# Fitting an antibody to a DjlA N-terminal domain protein

A surface that mixes charged and nonpolar side chains poses two chemical problems at once. Charges that lose their surrounding water need new polar partners, while nonpolar groups need neighbours of matching shape. The site considered here, on a bacterial co-chaperone DjlA N-terminal domain-containing protein, is such a surface. Its helices carry glutamate, lysine and arginine alongside aromatic and aliphatic residues, and loops border them.

Target sequence: MSTYALTDETSIDTLIFWIESSDGSISYEEQEAVKRILSNMKYDMETFQKTMSQISAMGTDEVKQMANEAVDHINRSFSDDGKKLTYSLLEAIAACDGTISKAEQEKLDAIKSELGV

Starting antibody Fv: VH: QVQLVESGGGVVRPGRSLRLSCAASGFTLNAIRMNWVRQAPGKGLEWVAYILARGNEKYYRDSVKGRFTISRDDSKNTLYLQMNSLRTEDTAVYYCARLGQRKDDDGDHYIYEAVWGLGTTVTVSS VL: DIVMTQSPLSLSVTPGEPASISCRSSQSLLFFNNINALDWYLQKPGHSPQLLIYLASNRYSGVPDRFSGSGSGTEYTLKISRVEAEDVGVYYCMQKYEPPYTFGQGTKLEIK

Predicted complex (target, then binder):
């Protein structure tokens, strides 16, 4: 079974996929918004795409477990400002088409609570 | 009966302004991205601008940036294009268009939509 | 800006014969999950454009199955297996990978 190591970057990548995916897929409009937002941060898009491909091959339970571990990593490794910025990024990505779905809002609320932001 | 109808085109001199409207019926504009596309006489299609569903992010082609403003009024189900400092090269038929994906009512699947308006003609001439 | 180059710019086709139109982008249009951000449109004389193929290979609702799209990355093809008189018009590819969205120059299809 292939897994990837949770770093600062891959933890954020994992949460992006967990929030955005509906039935295991992410729309092109959401991907355009993700690309635009991350390019402003000088993100390594090649690594991001590899990580997203690996996550997309996982089952739903496995993705949820990786998302929980990603939140734990962020709690251990990020400053309070880093946690706030991370949440703001995830919220912006979820709202890229102007609305946040009920499922996306539930995931955002859980992350907000876990990070204490 | 999904429909987009543009209005507000006309003949104007260079440097003047026009405001185009695009009225939607049979669907709501809220929560979807909207575009303006133009076509000069005898020429190909040229994307002009889009506005995101929230109305807070707007993107323009370079040749119109600073002169044109895209906007929406979701309560009136209407998209707008304010065109200032018009030039002869802005002469075209202007289309509004919904070109993209949305989630279905249950949020389970993506629906791809392609709805074009009938177009409104803008002529900028001395 | 991403430049979209279509080939050929015009076609004259005998009814019932196949037609093929290519579209090349100046950079990859490929998003993750194998999504290629390229659409094909037909503009019939005197009409607004209409969508034929979305995201490189998906036939839009109501489009006849004689139309098909293929390609990935920087090279894309629209095929018509048997051209009919109603297929006359100008065909455009459009990239939706990033703004400004850009069209190819158009390919005019005529019946000979």

Antibody residues are labelled heavy or light, and numbering runs sequentially along each chain rather than following an antibody scheme. All structures are computer models, and the effects on binding are predicted from them, not measured. Each variant is compared with the parent sequence, meaning the best design so far.

## 1. Light p.Phe32Trp

Light Phe32, in CDR-L1, rests against target Ile26, Gln31 and Met52, and its backbone hydrogen-bonds to that glutamine. With tryptophan in its place, the variant is predicted to bind about as well as the parent sequence, which is retained. The larger ring keeps those contacts and also reaches target Val34 and Phe48. In this setting, the added packing brings no clear benefit.

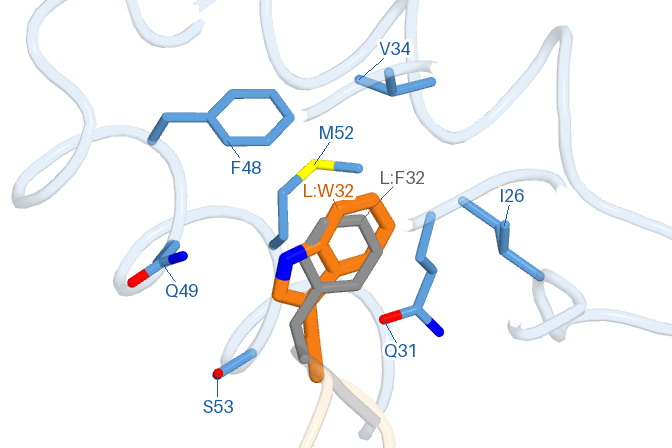
Light p.Phe32Trp is shown with the old side chain in gray, the new one in orange, and target residues including Gln31, Val34, Phe48 and Met52 in blue. These views use one predicted model apiece and draw its polar contacts as dashes; the text goes by what most predictions agree on, which may be fewer bonds.

## 2. Light p.Glu98Asp

Light Glu98, in CDR-L3, forms a salt bridge with target Lys35. Shortening it to aspartate leaves predicted binding essentially unchanged, and the swap is not kept. The aspartate loses the bridge and only grazes target Glu32. The ion pair may be worth little, as is common where water competes for both charges.

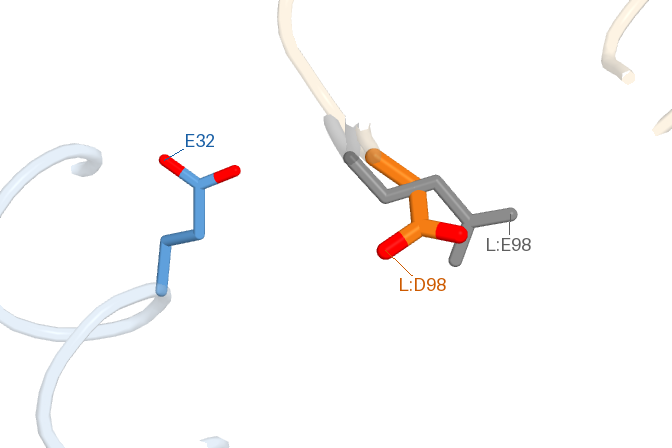
Light p.Glu98Asp appears beside target Glu32, with the old binder laid onto the new pose.

## 3. Heavy p.Tyr50Lys, heavy p.Gln101Arg and light p.Asn33Val

Heavy Tyr50, in CDR-H2, hydrogen-bonds to target Glu32 and Arg36. Heavy Gln101, in CDR-H3, lies against target Ser27 and Tyr28, with backbone-mediated hydrogen bonds to target Tyr28 and Glu29. Light Asn33, in CDR-L1, skims target Gly24 to Ile26, Gln31 and Ser56.

The variant is predicted to bind worse and is dropped. Its position on the target is too uncertain for new contacts to be assigned. The long, positive side chains may disrupt the hydrogen bonding, but no single swap can be blamed.

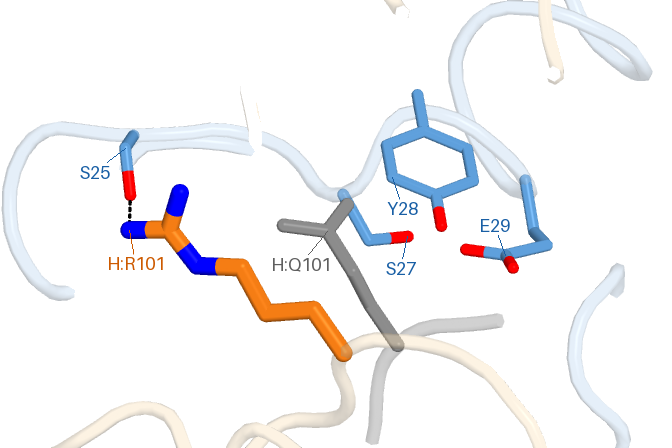
Heavy p.Gln101Arg is drawn with target Ser25, Ser27, Tyr28 and Glu29.

## 4. Light p.Ile35Val

Light Ile35, in CDR-L1, brushes target Ile26, Tyr28 and Gln31. Trimming it to valine makes no clear difference to predicted binding, so the parent sequence stands. Valine no longer reaches target Ile26, and heavy Gln101 loses its backbone hydrogen bond to target Glu29. The extra carbon of isoleucine apparently contributes little.

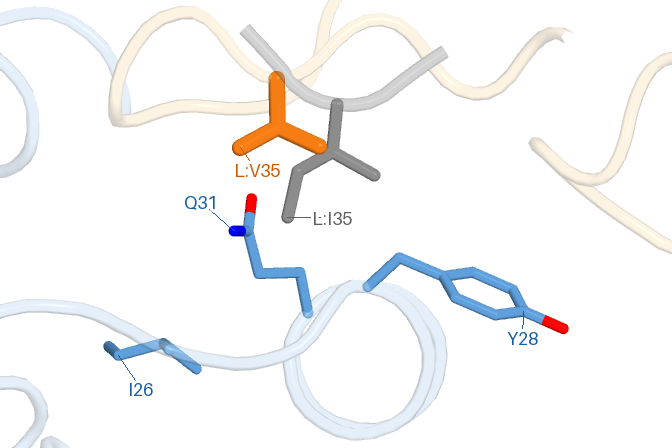
Target Ile26, Tyr28 and Gln31 are shown around light p.Ile35Val.

## 5. Heavy p.Gly55Ser, light p.Phe32Trp and light p.Tyr101Trp

Heavy Gly55, in CDR-H2, has no consistent target contact. Light Phe32 sits against target Ile26, Gln31 and Met52, while light Tyr101, in CDR-L3, both touches and hydrogen-bonds to target Glu32.

This combination is predicted to bind far better, and all three swaps enter the parent sequence.

Light Trp32 meets target Gln31, Val34, Phe48 and Met52, and its backbone bonds to target Gln31 and Ser56. Heavy Ser55 finds no steady partner, and light Trp101 only brushes target Tyr28. Elsewhere, heavy Arg33 gains a salt bridge to target Glu29, heavy Leu52 settles against target Arg36, and the backbone of light Asn33 bonds to target Gln31. The hydrogen bonds from heavy Tyr50 to target Glu32 and from heavy Tyr59 to target Arg36 disappear, as does the bridge from heavy Arg98 to target Glu29.

Since light p.Phe32Trp alone is neutral, the gain appears to need at least one companion swap. Together they may let the antibody seat itself differently.

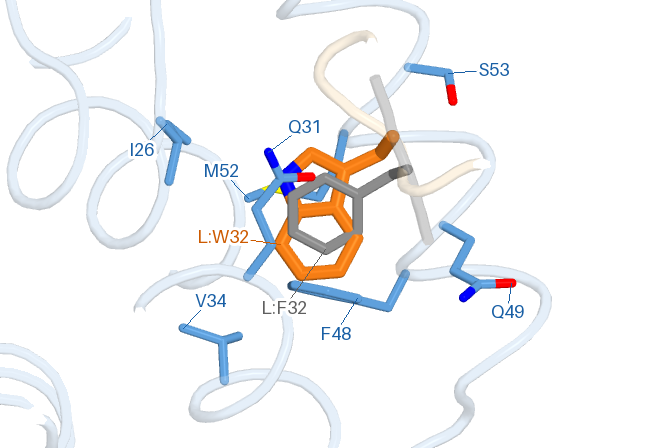
Light p.Phe32Trp is pictured among target residues including Gln31, Val34, Phe48 and Met52.

## 6. Heavy p.Tyr50Lys, heavy p.Gln101Asn and light p.Trp32Thr

Heavy Tyr50 now only skims target Glu32, and heavy Gln101 meets target Glu29 through packing and a backbone hydrogen bond. Light Trp32 covers target Gln31, Val34, Phe48 and Met52.

Predicted binding is far worse, and the swaps are discarded. No reliable bound arrangement emerges. Threonine is plausibly too small to cover the nonpolar patch, although the heavy-chain swaps may also contribute.

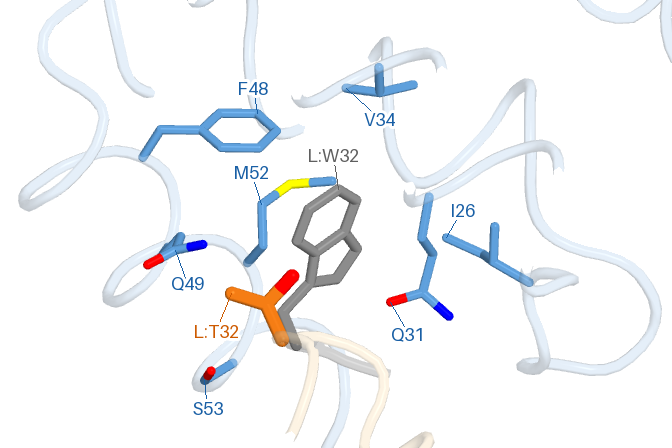
Light p.Trp32Thr is laid onto the earlier design's pose, near target Gln31, Val34, Phe48 and Met52.

## 7. Heavy p.Asp108Asn, heavy p.Tyr110Val and light p.Asn33Gln

In CDR-H3, heavy Asp108 grazes target Ser22 and Ser101. Heavy Tyr110 lies across target Ser27, Glu29, Glu30 and Asp97, hydrogen-bonding to the last. Light Asn33 bonds to target Ile26, Gln31 and Ser56.

The variant is predicted to bind much like the parent sequence and is not adopted. Neither new heavy residue keeps a steady contact. Light Gln33 touches target Phe17, Ile26 and Gln31, but retains only the backbone hydrogen bond to target Gln31. Heavy Gln101 gains contact with target Tyr28 as heavy Arg54 leaves target Gly98. Gains and losses may cancel.

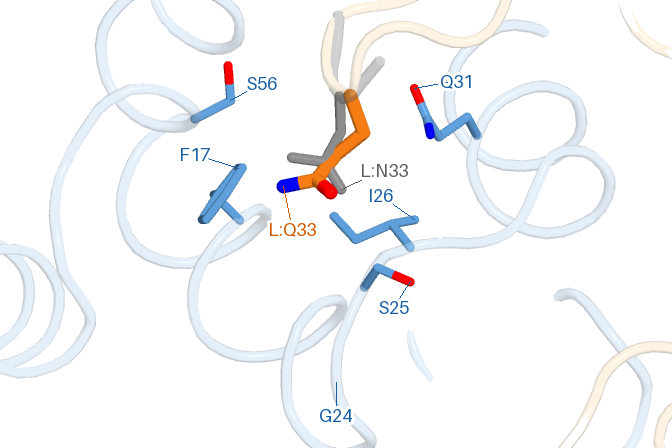
Light p.Asn33Gln appears with target Phe17, Gly24, Ser25, Ile26, Gln31 and Ser56.

## 8. Heavy p.Tyr110Asp

Here aspartate replaces heavy Tyr110, the ring lying on target Ser27, Glu29, Glu30 and Asp97. The variant is predicted to bind better and becomes the parent sequence.

Heavy Asp110 makes only a glancing contact with target Ser27, while light Trp32 gains contact with target Ser53. Local contacts do not explain the improvement, since packing is lost and an acid is added near an acidic patch. Removing the ring might ease the fit elsewhere, but valine here, among other swaps, gives no net gain in variant 7.

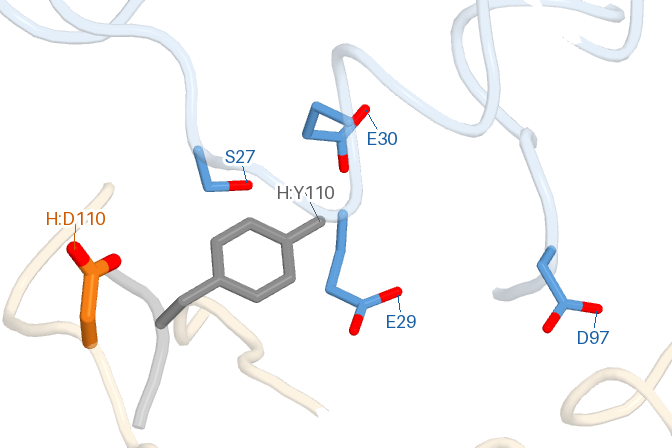
Heavy p.Tyr110Asp is shown with target Ser27, Glu29, Glu30 and Asp97.

## 9. Light p.Glu98Asp

Light Glu98 still pairs with target Lys35 in the current parent sequence. With aspartate, predicted binding stays level, so glutamate remains. This time the salt bridge survives, and the backbone of light Tyr97 gains a hydrogen bond to the same lysine. Taken with variant 2, this suggests that the length of the acid matters little.

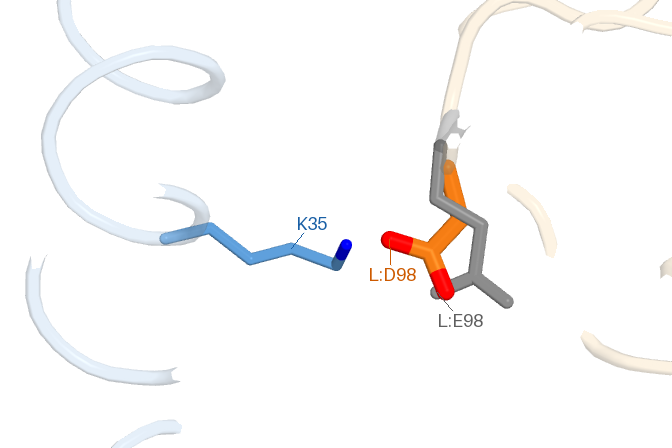
Light p.Glu98Asp is drawn next to target Lys35.

## 10. Light p.Phe31Asp

Light Phe31, in CDR-L1, nestles among target Tyr28, Gln31, Glu32 and Lys35. The aspartate variant is predicted to bind far worse and is rejected. It cannot be placed on the target with confidence. The likely cause is the loss of a broad packing surface, perhaps compounded by a negative charge near target Glu32. Even polar side chains have hydrocarbon stems on which a ring can rest.

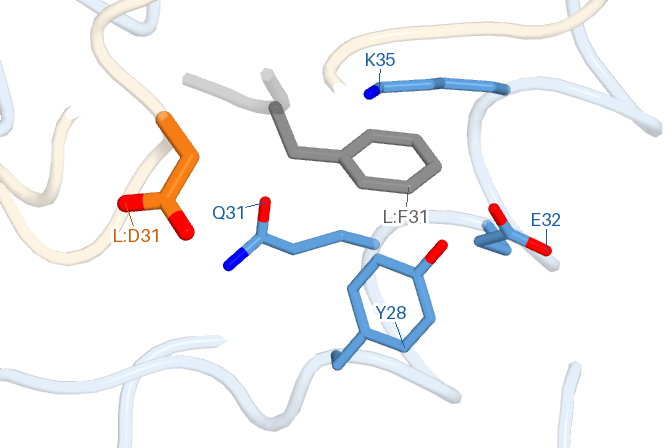
Light p.Phe31Asp is shown with target Tyr28, Gln31, Glu32 and Lys35.

## 11. Heavy p.Arg33His, heavy p.Ala53His and light p.Trp32Tyr

Heavy Arg33, in CDR-H1, forms salt bridges with target Glu29 and Glu32, though it lies near the like-charged target Arg36. Heavy Ala53, in CDR-H2, has no regular partner. Light Trp32 spans target Phe17, Gln31, Val34, Phe48, Met52 and Ser53.

The prediction is for worse binding, and the parent sequence is kept. Heavy His33 offers a hydrogen bond to target Glu29 in place of the bridges. Light Tyr32 picks up target Ile26 but misses target Phe17, Val34 and Ser53, and light Asn33 also loses contacts. These losses probably outweigh gains such as heavy His53 reaching target Asp97 and Gly98, or heavy Lys103 pairing with target Glu30. The individual effects cannot be separated.

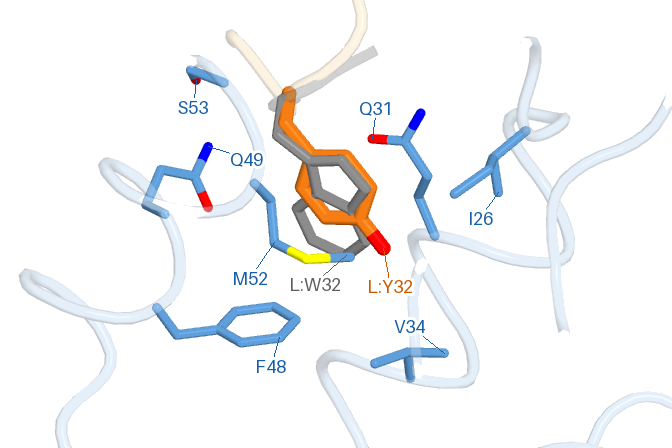
Light p.Trp32Tyr appears among target residues including Ile26, Gln31, Phe48 and Met52.

## 12. Heavy p.Asp106Glu

Heavy Asp106, in CDR-H3, makes no lasting contact with the target. Lengthening it to glutamate has no appreciable effect on predicted binding, and the swap is left out. Glutamate finds no partner either, which probably explains the result, although heavy Arg54 does lose its packing against target Gly98.

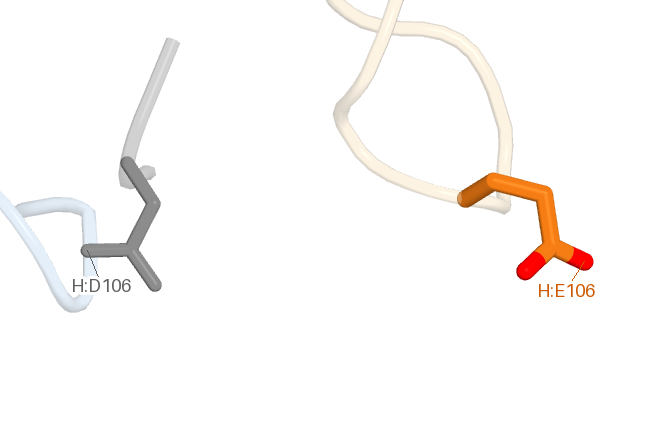
Heavy p.Asp106Glu is shown with the old binder laid onto the new pose and no target residue close enough to draw.

## 13. Heavy p.Glu57Arg

Heavy Glu57, in CDR-H2, lies just within reach of target Arg36 and Asn40. With its charge reversed, the antibody is predicted to bind worse, so glutamate stays. Heavy Arg57 grazes only target Asn40, and light Trp32 loses contact with target Ser53. Attraction to target Arg36 has probably become repulsion, since charges interact even without close packing.

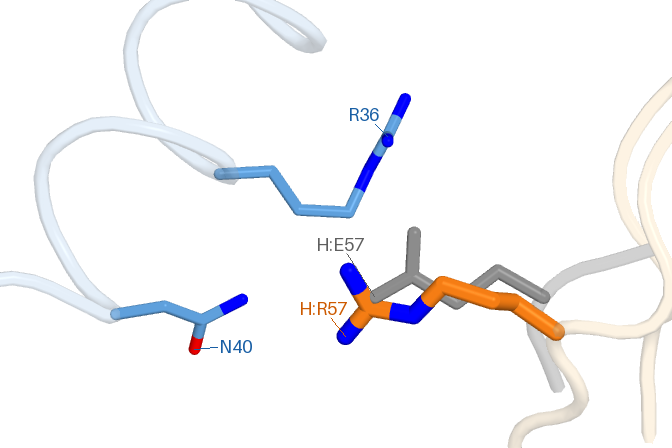
Heavy p.Glu57Arg is pictured with target Arg36 and Asn40.

## 14. Heavy p.Asp105Pro, heavy p.Asp110Tyr and light p.Asn33Met

In CDR-H3, heavy Asp105 has no steady contact and heavy Asp110 skims target Ser27. Light Asn33 rests on target Ser25 and Ile26, hydrogen-bonding to the target backbone at Gly24 and Ile26, and to target Gln31 and Ser56.

This variant is predicted to bind worse and is set aside. Heavy Tyr110 regains packing with target Ser27 and Glu30. Light Met33 packs broadly, reaching target Phe17, but keeps only its backbone hydrogen bond. Light Trp32 loses its hold on target Ser53 and Ser56. The lost polar bonds and the reversal of swap 8 are plausible causes, and proline may also constrain the loop.

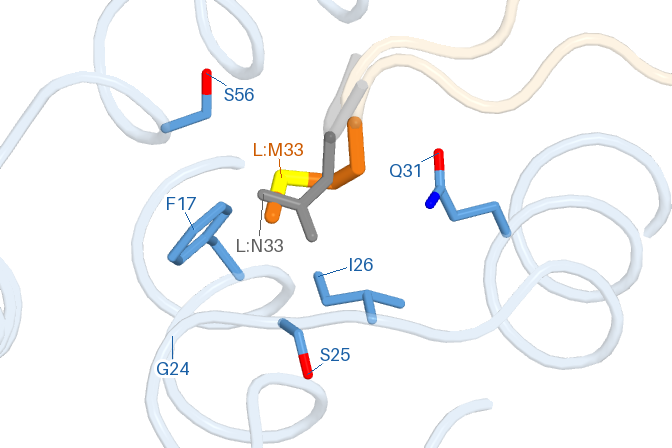
Light p.Asn33Met is drawn with target Phe17, Gly24, Ser25, Ile26, Gln31 and Ser56.

## 15. Light p.Trp32Phe

Light Trp32 contacts target Phe17, Gln31, Val34, Phe48, Met52 and Ser53. Restoring phenylalanine yields a variant predicted to bind worse, so tryptophan is retained. The smaller ring touches target Ile26 but gives up target Val34, Phe48 and Ser53, and the backbone bond to target Ser56 is lost. Neighbouring light Asn33 also loosens. Tryptophan thus appears to matter in this background, although the two residues are equivalent in variant 1.

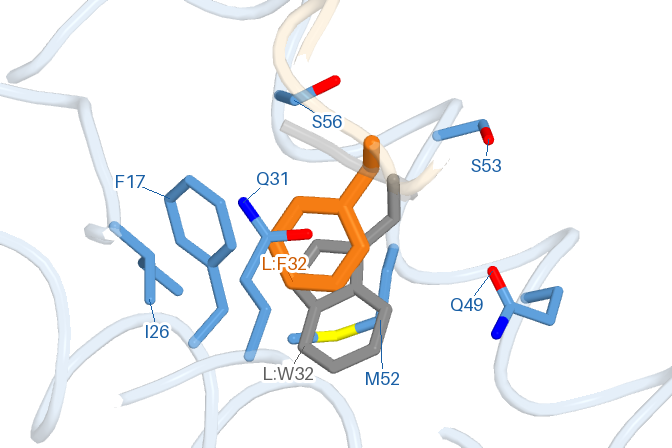
Light p.Trp32Phe is shown with target residues including Phe17, Ile26, Gln31, Met52 and Ser56.

## What this target wants from a binder

The best design overall is variant 8, carrying heavy p.Gly55Ser, heavy p.Tyr110Asp, light p.Phe32Trp and light p.Tyr101Trp. It is predicted to bind far better than the starting antibody, and its interface is modelled with moderate confidence.

Final sequence: VH: QVQLVESGGGVVRPGRSLRLSCAASGFTLNAIRMNWVRQAPGKGLEWVAYILARSNEKYYRDSVKGRFTISRDDSKNTLYLQMNSLRTEDTAVYYCARLGQRKDDDGDHDIYEAVWGLGTTVTVSS VL: DIVMTQSPLSLSVTPGEPASISCRSSQSLLFWNNINALDWYLQKPGHSPQLLIYLASNRYSGVPDRFSGSGSGTEYTLKISRVEAEDVGVYYCMQKYEPPWTFGQGTKLEIK

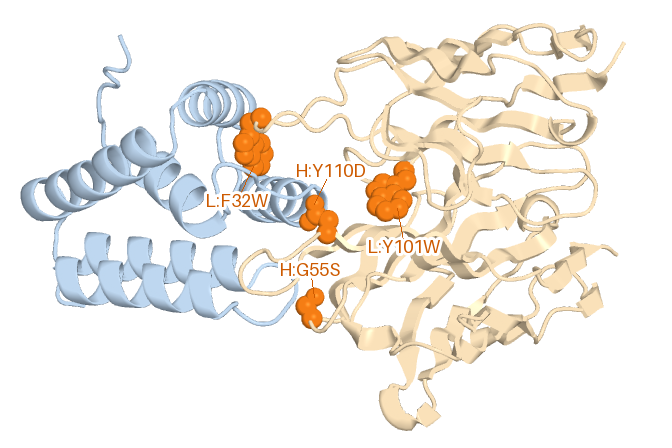
The final complex shows the target in pale blue and the binder in pale orange, with side chains that differ from the start as orange spheres.

The predictions favor an interface anchored by CDR-L1. Light position 31 suits an aromatic ring against target Tyr28, Gln31, Glu32 and Lys35. Light position 32 suits tryptophan over target Phe17, Val34, Phe48 and Met52, an advantage seen only alongside the other retained swaps. Light Asn33 supplies hydrogen bonds to the adjacent target loop, though it is never varied alone.

On the heavy chain, the predictions favor complementary charges: heavy Glu57 near target Arg36 and, on less direct evidence, heavy Arg33 against target Glu29 and Glu32. Heavy position 110 does better with aspartate than tyrosine, despite making less contact.

The changes to avoid, according to these models, are an acid at light position 31, a smaller side chain at light position 32 and arginine at heavy position 57. Lysine at heavy position 50 and replacements for heavy Gln101 are suspect, but appear only in combinations. Conservative swaps at light positions 35 and 98 or heavy position 106 leave predicted binding about where it is.